# Substitutions in a nanobody directed at an ArnR1-like winged helix protein

The target is an ArnR1-like winged helix-turn-helix domain-containing protein from Eubacteriales.

Target sequence: MSPKQEDIFLHLYAKFKPIDKFFAVKILEDLIIKGELYIEEIYLIFSNRKKAKIRKIIDELYKNHLIQETDKNNKKIYKITNSGEQLIMESYKNHPFF

Starting nanobody, numbered sequentially along the chain: DVQLVESGGGLVQPGGSLRLSCAASESNVRLPSVAWYRQGPGEQRELVAVIFNSGNIFYADSVKGRFTISRDNAKNMVYLLMSNLRPEDTAVYYCNRFLTGPWGQGTQVTVSS

Structure prediction before any mutation:
């Protein structure tokens, strides 16, 4: 992992409260698992609860270049970026067992 | 959910090579990200390699430079080419959609003289 990527990882950890880090990681993981998700599907990860918090987390992930946003069928759709993939893999370097 | 089936394991001598295969049980299912894991005798299961939907690839430090993960989109297959095998690579190898469970039966790789 490059020093630049390590800085982004540490910044994300410092910026999010522990509970918000859980939501952010879960969103990134589900984007990896499913490939892409509409905003409505991201909300469904959390049973359509805490939408305002989830919206803020999505905006922060986008601002930090960890997810990308496009339009598909007149709806916003999200994919994880290479930087987001690297962030997730860095967490697994520290806890590699499954 | 999609069932993945591992194959290609076997007995091989140190320094040898082996190619594992990972196939979806249903031929028309696409797999965004796929990972290989392994579990040695008395050990916890560990991540070996990931190929992301983007094409980006990750390797565990223990296999980097010796193992190669690849994908054949036409056949909907993921492979793990293992080269320069060592006794410590002995394990049951599993493939799965990355970050998912449950686990299949795996395929046994044994590296021994």

Nothing here is measured in a laboratory: the structures are predicted, and every effect is judged from the computed interface.

1. The first step makes S33F and F98S in the starting nanobody, which serves as the parent. S33, in CDR1, only grazes target I32, while binder F98, in CDR3, lies against target I32, M89 and Y92. In this variant, predicted binding is weaker than in the parent. F33 reaches target I32, but S98 merely brushes target I33, the pose shifts, and binder L99 and T100 lose contacts. The new ring probably cannot compensate for the one removed.

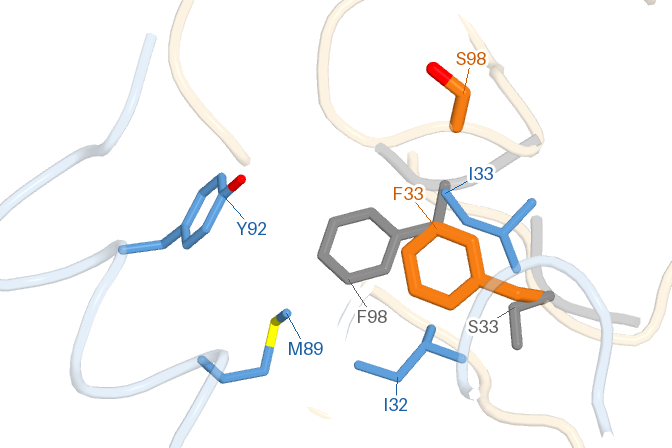
F98S and S33F beside target I32, I33, M89 and Y92, with old side chains gray, new ones orange and target residues blue. These views use one predicted model apiece and draw its polar contacts as dashes; the text follows the consensus of the predictions, so the two can differ.

2. F58Y adds a hydroxyl to a CDR2 ring resting on target M89, and F98L replaces the ring against target I32, M89 and Y92. Relative to the parent, modelled binding deteriorates sharply. No reliable pose emerges. Leucine is still hydrophobic, so ring shape may matter at position 98, although the added hydroxyl could equally be responsible.

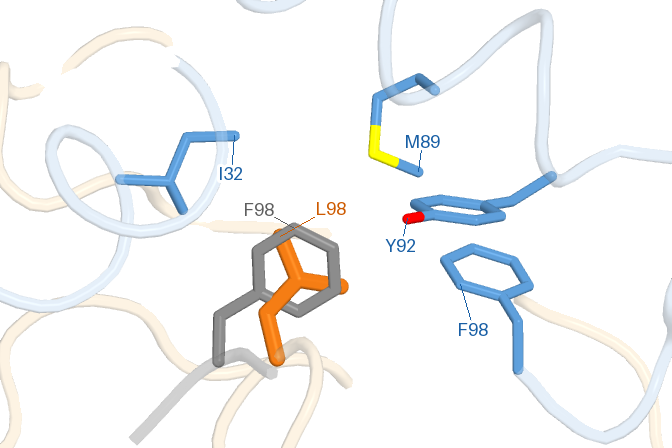
Binder substitution F98L with target I32, M89, Y92 and the target's own F98.

3. S33N changes the serine that skims target I32, and N53L a CDR2 residue with no regular partner. Predicted binding holds about steady, and the parent is retained. N33 forms a hydrogen bond to the backbone of target I32, while L53 makes no lasting contact. The new bond may only repay the cost of stripping water from the amide.

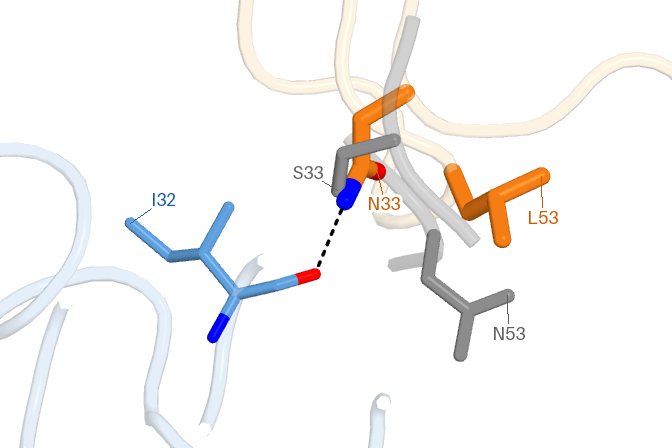
S33N and N53L shown with target I32.

4. N56L replaces a CDR2 amide hydrogen-bonded to target E85, and F98E puts an acid in place of the ring on target I32, M89 and Y92. There is reason to expect that the pair makes binding much weaker. The nanobody cannot be placed with confidence. A charge on a nonpolar patch and a lost polar partner for target E85 are both plausible causes.

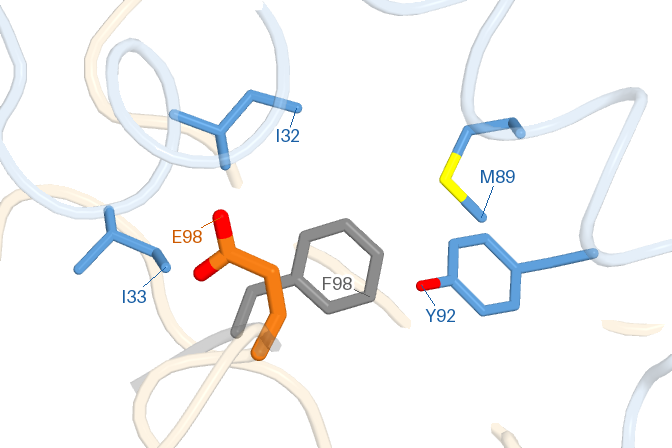
F98E, overlaid on the parent's pose, with target I32, I33, M89 and Y92.

5. S33A trims the serine near target I32, and S54K replaces a CDR2 serine hydrogen-bonded to target E85. What these substitutions do to computed binding is weaken it greatly, leaving no dependable pose. Although lysine could in principle pair with glutamate, it may be too long for a site where a short hydroxyl already reaches.

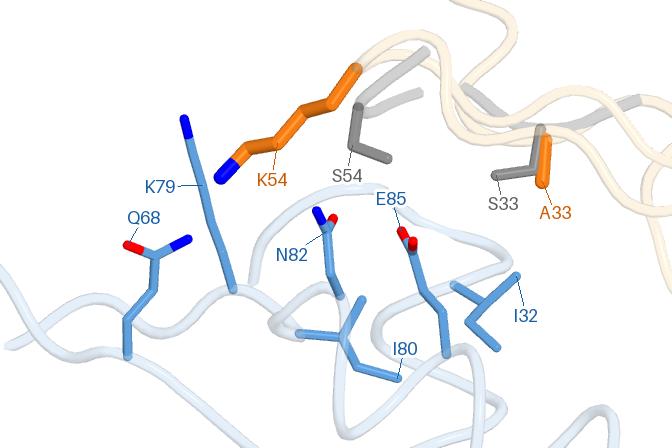
S54K and S33A, overlaid on the parent's pose, with target I32, Q68, K79, I80, N82 and E85.

6. F52L shrinks a CDR2 ring spanning target I32, E85 and M89, and N53E adds charge at an unengaged position. Benchmarked against the parent, the variant ranks lower for predicted binding. L52 keeps only target E85, E53 stays unengaged, and binder L99 loses target I32. Binder N56 gains a hydrogen bond to target N82, but binder K64 approaches the like charge of target K93. Reduced hydrophobic coverage is a likely cause.

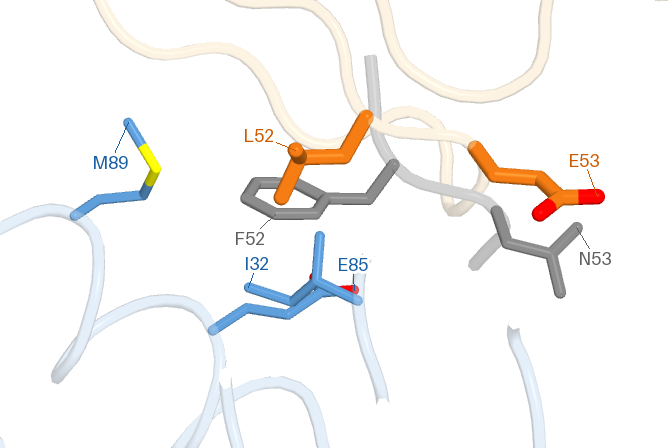
F52L and N53E with target I32, E85 and M89.

7. F52L is next paired with F58I, replacing both the ring across target I32, E85 and M89 and a second ring on that methionine. In this variant, the modelled association is far weaker than in the parent, and its geometry is uncertain. The loss exceeds that of step 6, suggesting that F58 supplies something a branched aliphatic side chain does not.

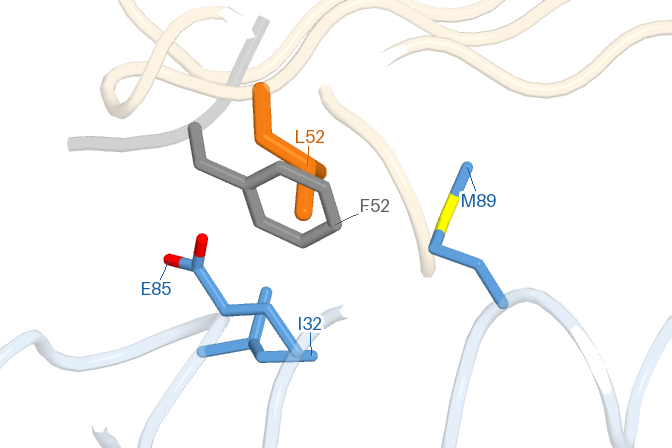
F52L beside target I32, E85 and M89.

8. V50W enlarges a CDR2 valine touching target M89, while S54K again replaces the serine bonded to target E85. Relative to the parent, predicted binding deteriorates severely, with no trustworthy pose. Tryptophan may crowd the rings around the methionine, but S54K also accompanies the loss in step 5 and might suffice alone.

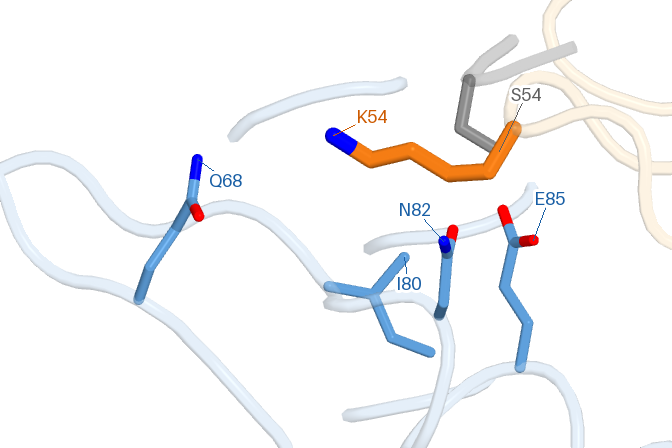
S54K with target Q68, I80, N82 and E85.

9. V50L and S54D revisit the same contacts, with target M89 and E85 respectively. Computed binding falls steeply versus the parent, and the complex has no settled arrangement. Aspartate would be expected to repel the glutamate. Since variants with either charge at position 54 fare badly, the site may prefer a small neutral side chain.

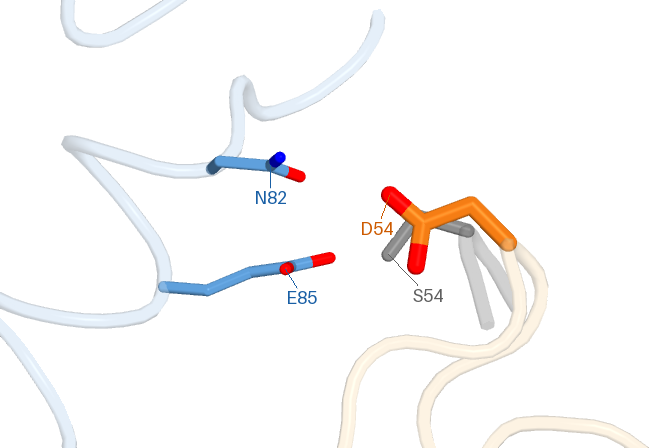
S54D, overlaid on the parent's pose, with target N82 and E85.

10. P32M alters a CDR1 proline with no stable target contact, and N56D turns the amide bonded to target E85 into an acid. The pair is expected to make binding weaker. M32 finds no partner. D56 hydrogen-bonds to target N82 and still touches target E85, but now sets one negative charge beside another, which probably outweighs the new bond.

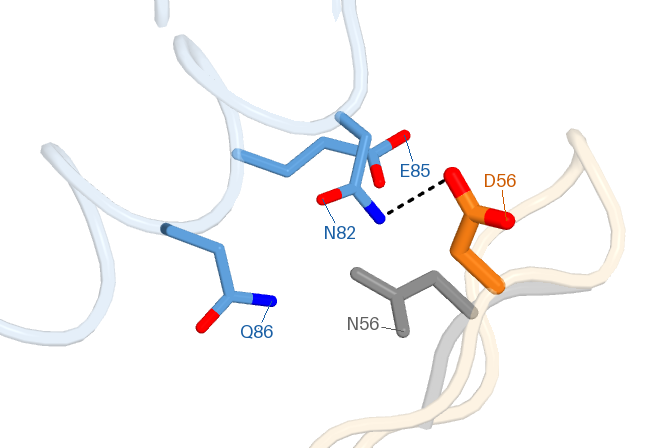
N56D with target N82, E85 and Q86.

11. F52L, at the ring covering target I32, E85 and M89, is combined with T100W, at a CDR3 threonine against target I33. Their predicted effect on binding is to weaken it. L52 retains only target E85, and W100 makes no steady contact despite its size. As in step 6, binder L99 loses target I32 and binder N56 bonds to target N82, which points to the shared F52L as the source of that rearrangement.

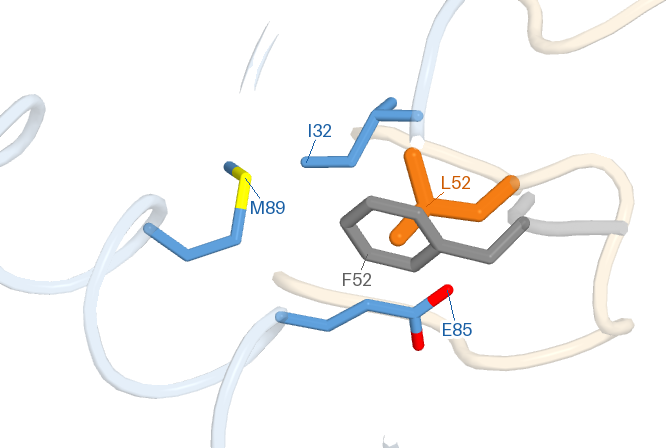
F52L shown against target I32, E85 and M89.

12. P32E places an acid at the unengaged proline, and F98Y adds a hydroxyl to the ring on target I32, M89 and Y92. Against the parent, this variant ranks far lower for modelled binding, and no convincing pose is found. The hydrophobic patch may have no room for a hydroxyl, though a penalty from the glutamate cannot be excluded.

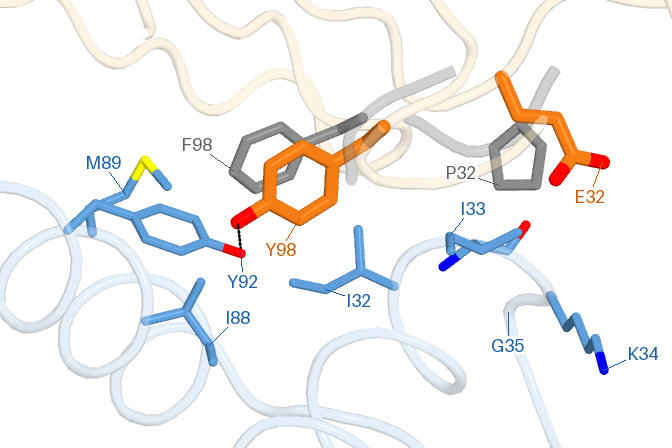
F98Y and P32E with target I32, I33, K34, G35, I88, M89 and Y92.

13. S33P replaces the serine grazing target I32, and F52M the ring on target I32, E85 and M89. In this variant, the predicted hold on the target is weaker than in the parent. P33 meets target I32 and I33, and M52 keeps the ring's partners, but binder L99 loses target I32. The contacts explain little here; a flexible methionine may fit less snugly, or proline may strain CDR1.

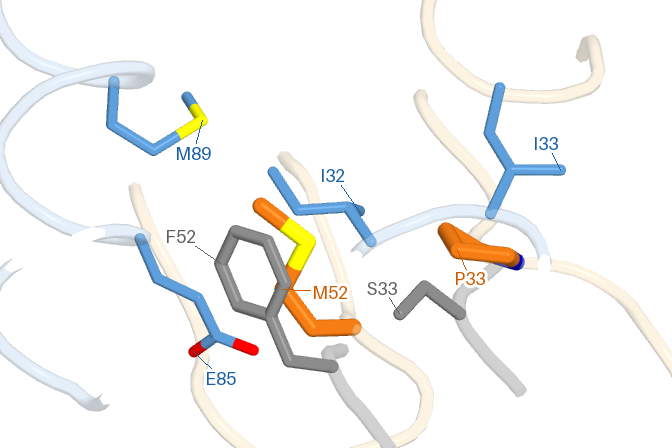
F52M and S33P with target I32, I33, E85 and M89.

14. F58Y modifies the ring on target M89, and F98S removes the ring against target I32, M89 and Y92. Relative to the parent, computed binding deteriorates greatly, and the contacts cannot be assigned. F98S costs less alongside S33F in step 1, so either F33 cushions that loss or Y58 adds a penalty here.

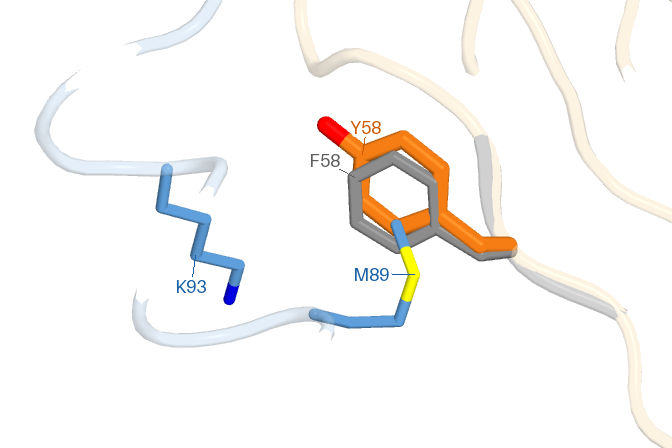
F58Y, overlaid on the parent's pose, with target M89 and K93.

15. N56F exchanges the amide bonded to target E85 for a ring, and F58Y again alters the contact with target M89. Predicted binding drops far below that of the parent, without a well-defined pose. Phenylalanine cannot donate the hydrogen bond that asparagine offers the glutamate, a plausible cost that cannot be separated from that of Y58.

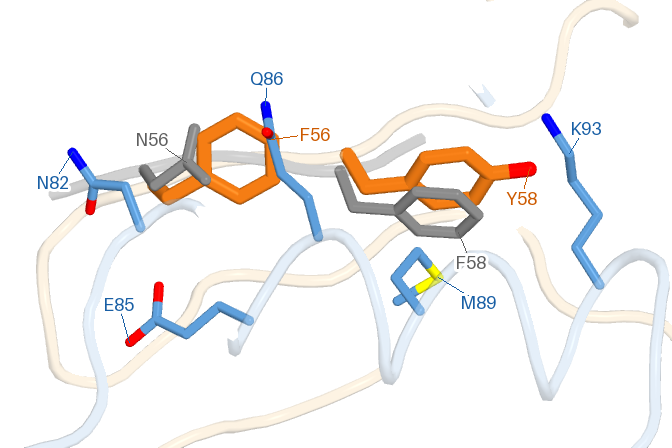
N56F and F58Y with target N82, E85, Q86, M89 and K93.

16. P32L changes the proline that lacks a partner, and F52Q puts an amide where a ring covers target I32, E85 and M89. There is reason to expect much weaker binding from this pair. No reliable placement results. Glutamine presumably suits the largely nonpolar surface even less than leucine or methionine does.

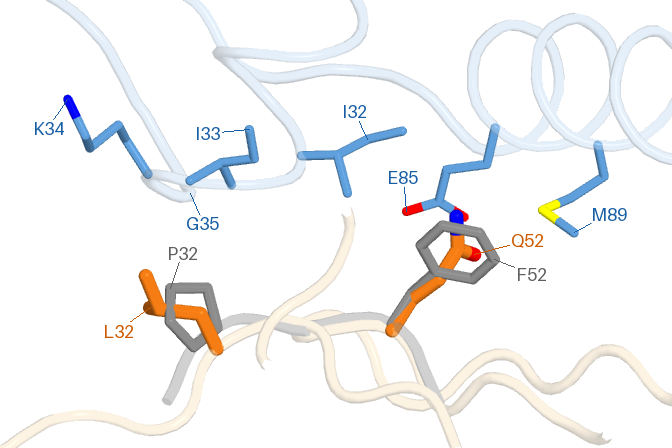
F52Q and P32L, overlaid on the parent's pose, with target I32, I33, K34, G35, E85 and M89.

17. S54W replaces the serine bonded to target E85, together with F58Y at the ring on target M89. What the pair does to modelled binding is weaken it severely, leaving the pose unresolved. An indole may be too bulky for the serine's place, yet every variant carrying F58Y shows a large loss, so either could be responsible.

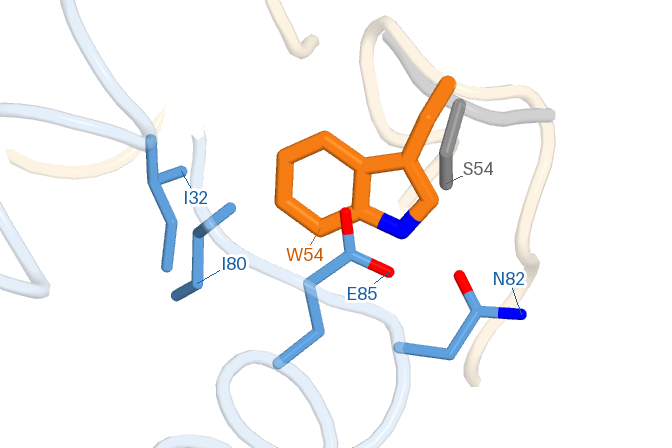
S54W, overlaid on the parent's pose, with target I32, I80, N82 and E85.

18. The parent, still the starting design, receives P32G at the unengaged proline and T100S at the threonine against target I33. Benchmarked against it, the variant ranks higher for predicted binding and becomes the new parent. G32 has no steady contact, S100 still touches target I33, and binder D61 gains a salt bridge with target K93. A freer CDR1 or a smaller CDR3 side chain may let the nanobody settle better, but neither change is tested alone.

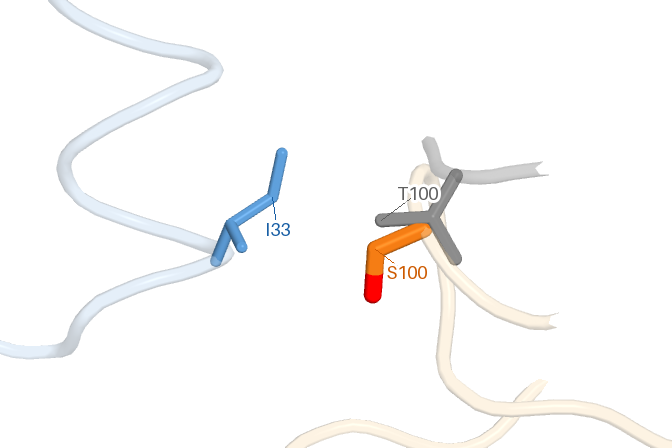
T100S beside target I33.

19. With S100 carried forward, G32L replaces the partnerless glycine and S33N the serine that brushes target I32. In this variant, predicted binding is stronger than in the parent, and both substitutions are kept. L32 remains unengaged, while N33 hydrogen-bonds to the backbone of target I32. The salt bridge from binder D61 disappears, but framework contacts seen at the start return: Y37 lies on target F98, Q44 on target F97, and R45 makes a backbone hydrogen bond with target F98. Because S33N brings no net gain in step 3, any benefit from it probably depends on the accompanying residues.

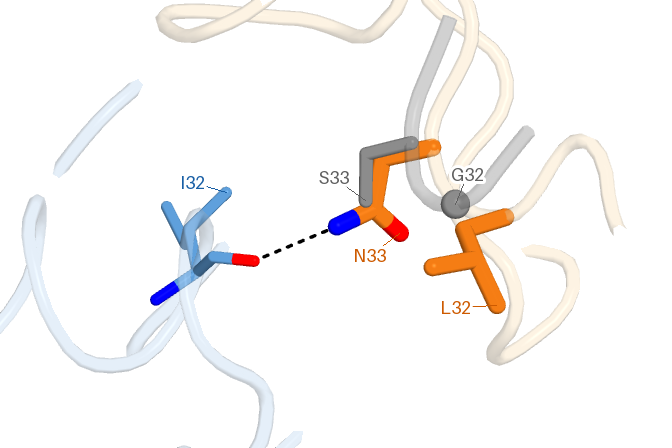
S33N and G32L with target I32.

The best design overall comes from step 19. It differs from the starting nanobody by P32L, S33N and T100S and is predicted to bind far better, although confidence in its modelled interface is only moderate.

Final sequence: DVQLVESGGGLVQPGGSLRLSCAASESNVRLLNVAWYRQGPGEQRELVAVIFNSGNIFYADSVKGRFTISRDNAKNMVYLLMSNLRPEDTAVYYCNRFLSGPWGQGTQVTVSS

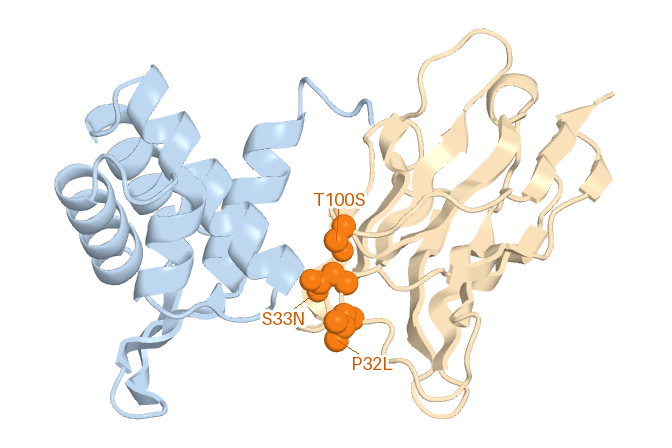
The whole final complex, with the target pale blue, the binder pale orange and side chains that differ from the start as orange spheres.

The predictions favor a binder that covers the hydrophobic helical surface formed by target I32, I33, M89 and Y92. Binder V50, F52, F58 and F98 gather around target M89, while binder L99 spans target E29, I32, I33 and Y92. Phenylalanine appears preferred at binder positions 52, 58 and 98, since every variant replacing one ranks lower, though always with a second substitution present. Framework Y37, Q44, R45, E46, L47 and W103, none of them varied, hold the target's P96 to F98 tail through packing and backbone hydrogen bonds.

At the polar edge, the predictions favor short, neutral hydrogen-bond donors, with binder S54 and N56 facing target E85. The computed gains come from the periphery: asparagine at binder position 33 to reach the target backbone, serine at 100, and glycine or leucine at 32, which may act through loop shape. The changes to avoid are smaller or more polar replacements for the three phenylalanines, tyrosine included, along with acids near target E85, long side chains at binder position 54, nonpolar ones at 56 and, less certainly, added bulk at 50 or 100.